Substitutions in a minibinder against peptidyl-tRNA hydrolase

The target is peptidyl-tRNA hydrolase from Bacillales.

Target sequence: MTAPTRDIVQYYIVNTELGMSPGKIAAQVAHAATTMTLHCLLNDKSSHAVFQAWLNAGQKKIVLQGTEADLLRLSGEGYLSIRDAGHTEIPSGSLTVVVLPPADKEELRQVVGSFKLL

Starting binder sequence: DDEELYFEALQEITDNFAAGLEVYGGEEDPEEFAEESAYIVYEATGNEDLYEFFLSLFREIVENY

Folding the sequences together gives this model.
């Protein structure tokens, strides 16, 4: 058994077309992070190992810019998505964040390589 | 084992809330953020006991913030 040698990260794609304030973005990313944690914990044992590796690697979260179309496409591919509950400054049910499960950063390049940092 | 991972996940969820609260609470209602955060747990788990546990925990954090 070796120490992790990979850069295990979580990517968050934020819908920049919604015009969310920095505080709202932070809140929606926090919701996405909690949802992802629960999914990793509750859905299968293989997710436990990757999530633990992410914890040990320093819990790196990378936030990227996306369009509504980008988020809809990723959501349709099965990635977890957050919709706003309607208690905030944007319309209820707005698709605010898509979060990718923890994985090796190099393996995610083909999914997120075209997105810019937020 | 699973218990250790579960405890670490609880810490991660708590840390996510605290980080969001620092920015969000400066601009909007922290109690509303606590309620939304607990509801996310309910949506992900379907578990009302977990919802109430996290709601109480988040409210304590808001009170001491």
């Amino acid at each position: 058994m070796t120490a992790p040698t990979r850069d295990i990260v979580q990517y968050y794609i934020v819908n920049t077309e919604l015009g969310m304030s920095p505080g709202k973005i932070a809140a929606q990313v926090a919701h996405a992070a909690t949802t992802m944690t629960l999914h990793c914990l509750l859905n299968d044992k293989s997710s436990h190992a990757v999530f633990q590796a992410w914890l040990n690697a320093g819990q790196k979260k990378i936030v990227l810019q996306g369009t509504e179309a980008d988020l809809l496409r990723l959501s349709g591919e099965g990635y977890l998505s957050i919709r706003d509950a309607g208690h905030t400054e944007i319309p209820s049910g707005s698709l605010t964040v898509v979060v990718l499960p923890p994985a090796d950063k190099e393996e995610l390049r083909q999914v997120v390589g075209s997105f810019k940092l937020l | 084992d699973d218990e250790e991972l579960y405890f670490e996940a609880l810490q991660e969820i708590t840390d996510n809330f605290a980080a969001g609260l620092e920015v969000y609470g400066g601009e909007e209602d922290p109690e509303e953020f606590a309620e939304e955060s607990a509801y996310i747990v309910y949506e992900a788990t379907g578990n009302e006991d977990l919802y109430e546990f996290f709601l109480s925990l988040f409210r304590e954090i808001v009170e001491n913030y």

All structures and binding outcomes here are computed predictions, with no experimental affinity measurements behind them.

Carrying E36Q/V41N, the binder is predicted to bind far worse than the starting design. In its second helix, Glu36 only grazes target His31, His87 and Thr88, while Val41 packs against target Leu38. The mutant has no reliable modelled position on the target. A polar amide may suit the leucine contact poorly, but the two substitutions are not separated.

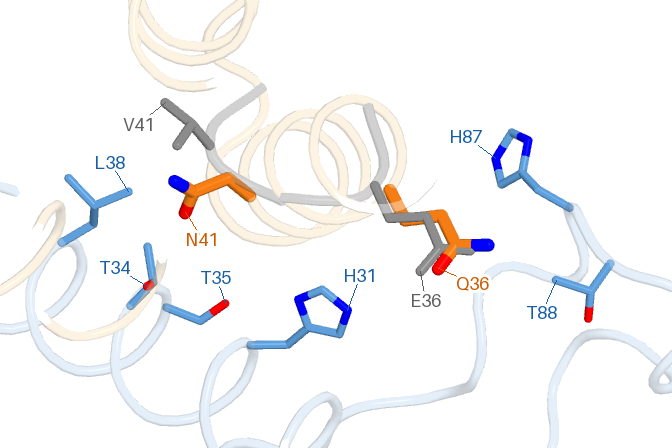
E36Q/V41N near target His31, Leu38 and His87, with old side chains in gray, new ones in orange and target residues in blue. Only one of the repeated predictions is pictured each time, with dashes for its possible hydrogen bonds; the text follows the consensus of the predictions, so the two can differ.

As a result of I40S/T45Y, predicted affinity falls. Ile40, in the second helix, lies against target His31 and Thr34, and the small, polar serine keeps only His31. Tyr45 retains the threonine's contact with target Leu38 and adds packing and backbone hydrogen bonds at Thr35 and His39. These gains evidently do not offset the cost, which may come from thinner packing at position 40 or from accommodating the ring.

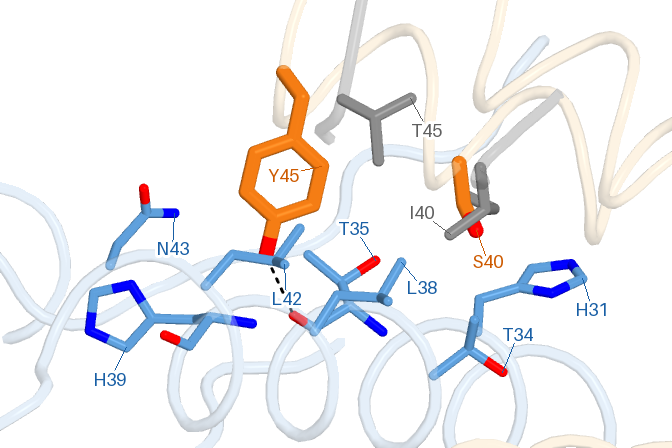
I40S/T45Y with target His31, Thr34, Thr35, Leu38 and His39.

With I13A, the binder's modelled hold loosens sharply. Ile13, in the first helix, rests on target Thr34, Thr37 and Leu38, and the alanine mutant yields no dependable complex. This lone substitution suggests that the interface needs the isoleucine's nonpolar bulk, which a methyl group cannot supply.

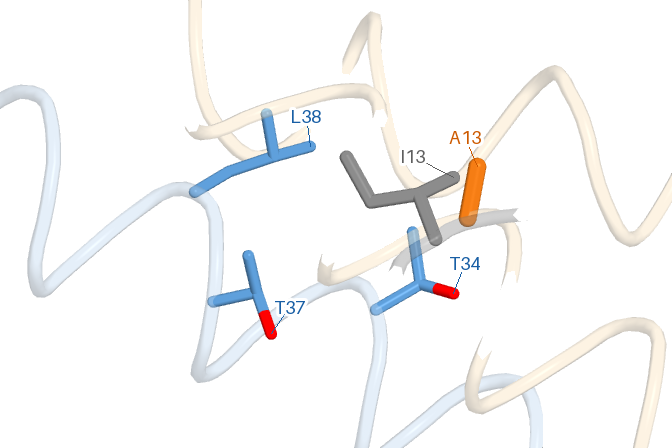
I13A, overlaid on the earlier design's pose, with target Thr34, Thr37 and Leu38.

Introduced into the running best, still the starting design, F33M/E36Q greatly weakens predicted binding. Phe33, in the second helix, packs against target Ala27 and His31, and the mutant cannot be placed with confidence. Flexible methionine may be a poor replacement for the flat ring, although E36Q is also present in the first mutant and could contribute to both losses.

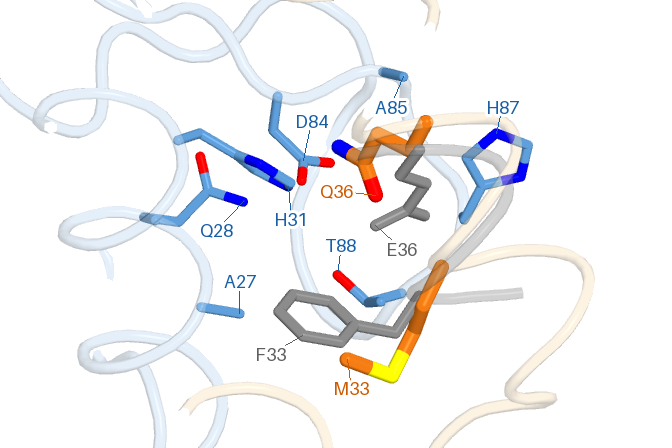
F33M/E36Q with target Ala27, His31, His87 and Thr88.

Carrying D2E/E32D, the binder is expected to bind much like the running best. Both substitutions conserve charge at the interface margin. Position 2 gives up faint contact with target Lys45 and His48, and position 32 begins to brush His87. Binder Glu12 loses its hydrogen bond to target Gln59 at no evident cost. The pair is not kept.

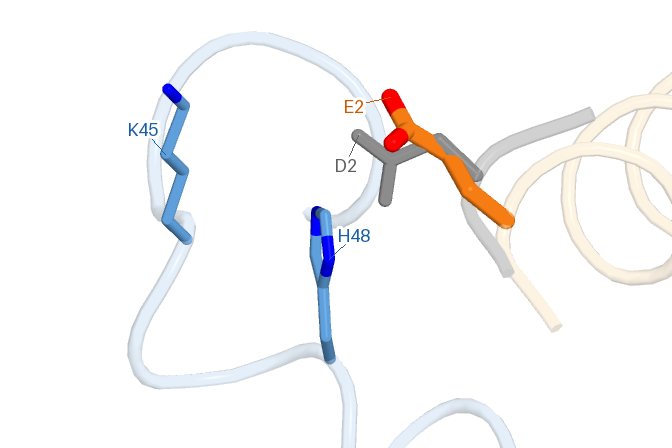
D2E with target Lys45 and His48.

As a result of E36L, predicted affinity is essentially unchanged. Leucine skims target His31 and Ala85, making as little contact as the glutamate, and binder Glu8 slips off target Leu55. The charge at position 36 therefore appears dispensable, and the starting design remains the running best.

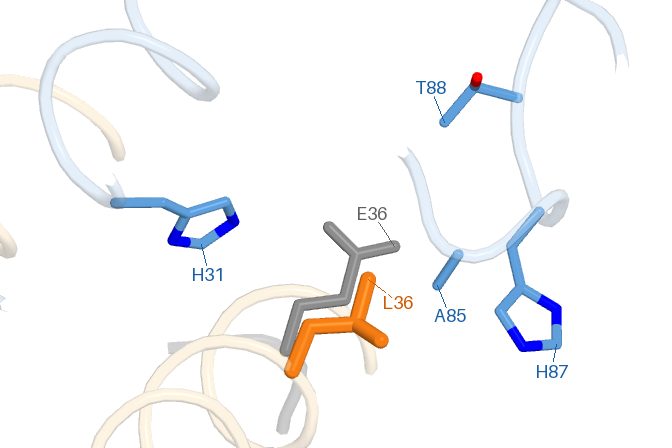
E36L with target His31, Ala85, His87 and Thr88.

With Y24Q/I40Q, the predicted hold becomes much weaker. Tyr24, in the first helix, covers target Gly23 and Ala27, and Ile40 covers His31 and Thr34. No trustworthy bound arrangement emerges with glutamine at both sites. Placing amides where ring and aliphatic surfaces packed is a plausible cause, but neither substitution can be singled out.

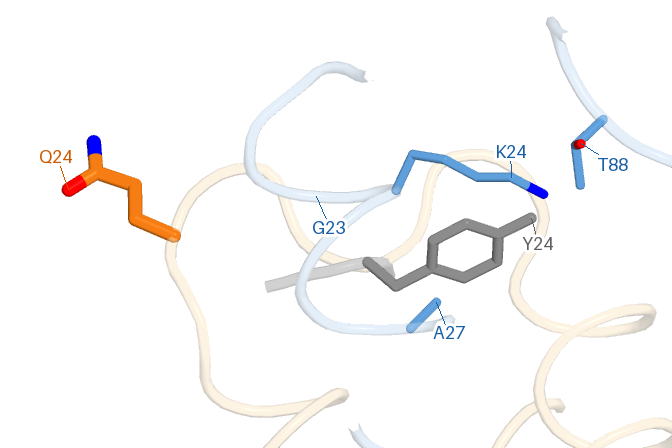
Y24Q, overlaid on the earlier design's pose, with target Gly23, Lys24 and Ala27.

Engineered into the running best, N16D tightens predicted binding. Asn16, in the first helix, hydrogen-bonds to target Lys61. Aspartate, similar in shape but negatively charged, forms a salt bridge with that lysine and packs against Ala33, while binder Ile40 gains contact with target Thr35. Charge complementarity probably explains the improvement, and this mutant becomes the running best.

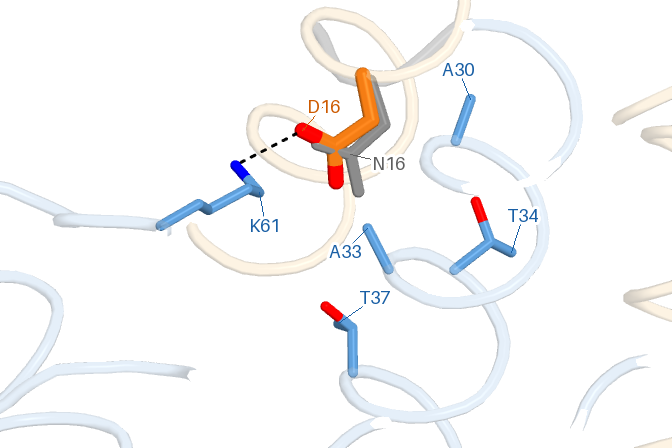
N16D with target Ala30, Ala33, Thr34 and Lys61.

Carrying I13F/V23T, the binder is predicted to bind far worse than the running best. Its placement is uncertain once the Ile13 contacts with target Thr34, Thr37 and Leu38 and the Val23 contact with Ala26 are altered. Together with I13A, this suggests that position 13 needs a close fit that neither a methyl nor a ring provides, though the hydroxyl at position 23 may share responsibility.

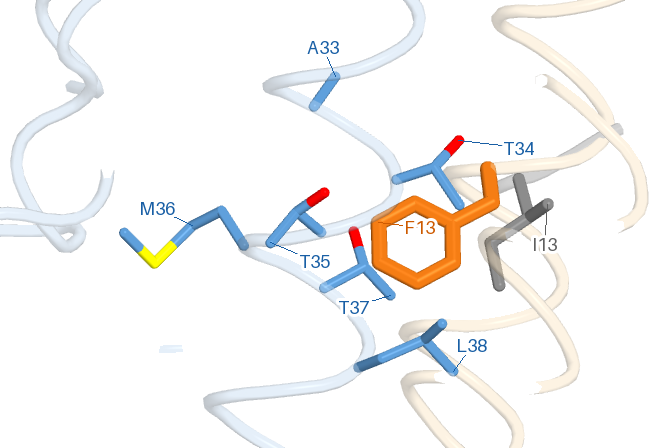
I13F, overlaid on the earlier design's pose, with target Thr34, Thr37 and Leu38.

As a result of V23F/E36R, computed affinity stays about level. Phe23 packs against target Ala26 just as valine does, and Arg36 settles against His31, which glutamate only grazes. Both sites seem to have room for larger side chains, even with a charge reversal at position 36. Neither substitution is retained.

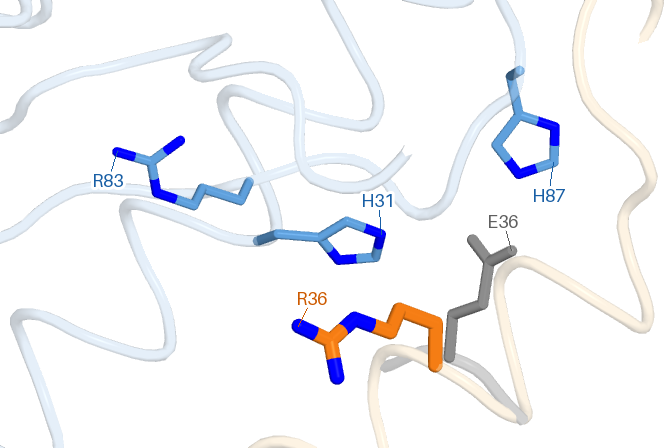
E36R with target His31, Arg83 and His87.

With E27S/T45I, the modelled hold loosens greatly. Glu27, at the end of the first helix, lightly touches target Gly23 and Lys24, and serine keeps only Gly23. Thr45 lies against target Leu42 in the running best, and isoleucine adds Leu38. Elsewhere, binder Glu8 loses target Leu55 and binder Glu12 loses Gln59, but each loss also occurs in a neutral mutant. The contacts do not explain so large a drop.

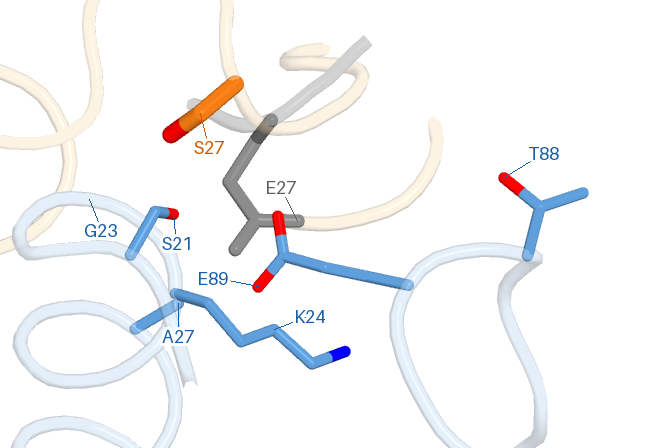
E27S with target Ser21, Gly23 and Lys24.

Built into the running best, A9V/E32Y weakens predicted binding. Val9, in the first helix, keeps the alanine's contact with target Leu41 and adds Thr37, while Tyr32 packs against and hydrogen-bonds to target His87, previously only brushed. However, binder Ile40 leaves target Thr35, and binder Glu36 comes near the like-charged target Asp84. The added bulk may shift the binder enough to outweigh the new contacts.

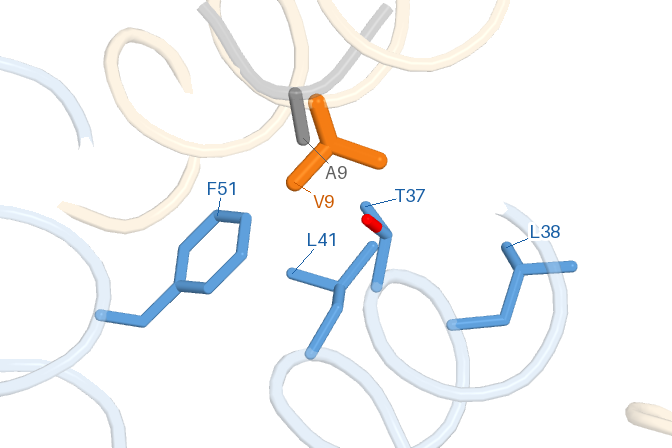
A9V with target Thr37, Leu38, Leu41 and Phe51.

Carrying E27D/E36V, the binder is expected to bind about as well as the running best. Asp27 packs against target Gly23 and hydrogen-bonds to its backbone, and Val36 rests on His31. These closer contacts bring no net gain, and the pair is set aside. The contrast with E27S/T45I could reflect a preference for an acid at position 27 or a penalty for Ile45.

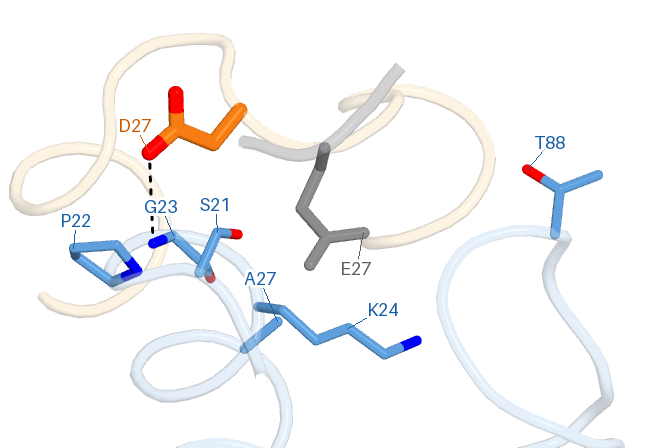
E27D with target Ser21, Gly23 and Lys24.

As a result of A9L/E32T, much of the predicted affinity is lost. Ala9 sits against target Leu41, Glu32 has only marginal contact with His87, and the mutant has no convincing docked structure. The progression from valine to leucine fits a tight space at position 9, although both mutants also alter position 32.

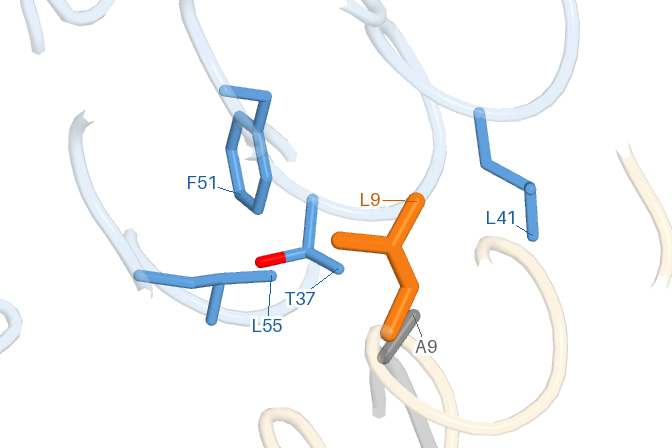
A9L with target Thr37, Leu41, Phe51 and Leu55.

With E8R/Y24A, the predicted hold tightens. Arg8, in the first helix, preserves packing against target Leu55 and hydrogen-bonds to Asn56 in place of the glutamate's partner, Gln52. Tyr24 only skims target Gly23 in the running best, whereas Ala24 packs against it, and binder Glu28 gains contact with target Lys24. Arginine's reach or a closer approach allowed by alanine could account for the gain. Both substitutions are carried forward.

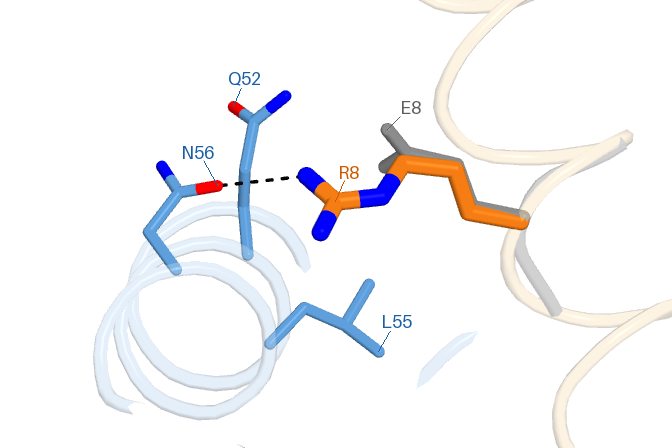
E8R with target Gln52, Leu55 and Asn56.

Engineered into the running best, E28M/I40V strengthens predicted binding. In the loop between the binder's helices, Met28 gives up the glutamate's packing on target Lys24 and barely reaches Ala27. Val40 keeps target His31 and Thr34 but releases Thr35. Binder Thr45 regains target Leu38, and binder Phe33 loses Ala30. Removing an acid that lay near target Glu89 in the starting design may help, but the contacts offer no clear explanation. The pair is kept.

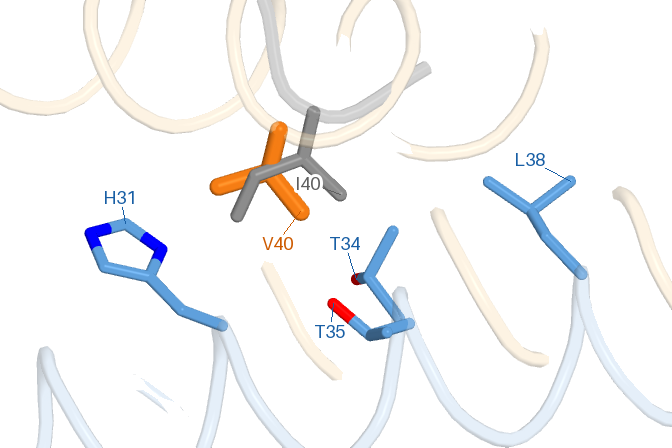
I40V with target His31, Thr34, Thr35 and Leu38.

The best design overall carries E8R/N16D/Y24A/E28M/I40V. It has a confidently modelled interface and is predicted to bind far better than the starting design.

Final binder sequence: DDEELYFRALQEITDDFAAGLEVAGGEMDPEEFAEESAYVVYEATGNEDLYEFFLSLFREIVENY

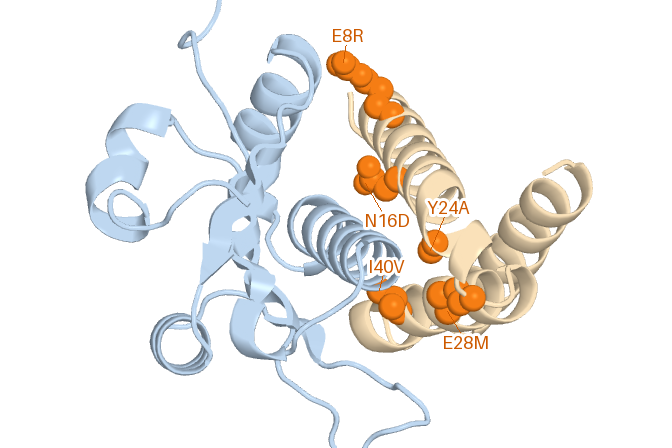
The final complex, with the target in pale blue, the binder in pale orange and side chains that differ from the start as orange spheres.

The predictions favor closely fitted nonpolar side chains along the target helix running from Gly23 to Leu42. Binder Ile13, against target Thr34, Thr37 and Leu38, has the most direct support. Binder Leu5, Tyr6 and a small Ala9 gather around target Leu41, while binder Val41, Ala44 and Thr45 cover Leu38. Target His31 is met by the binder's Phe33 ring and a branched aliphatic residue at position 40. Near target Gly23, binder position 24 needs no ring, and alanine serves.

Among polar contacts, the predictions favor acids facing target Lys61, where binder Glu12 and Asp16 form salt bridges. Binder Arg8 reaches target Asn56 and binder Glu27 bonds to Ser21 and the Gly23 backbone, though neither contribution is isolated. Binder position 36 accepts acidic, basic and aliphatic residues, with glutamine left in doubt.

The predictions disfavor shrinking Ile13. On the weaker evidence of paired substitutions, they also disfavor enlarging positions 9, 13 or 45, replacing Phe33 with methionine, placing serine at position 27, and putting polar side chains at positions 40 or 41. Additional contacts alone do not reliably improve predicted binding to this target.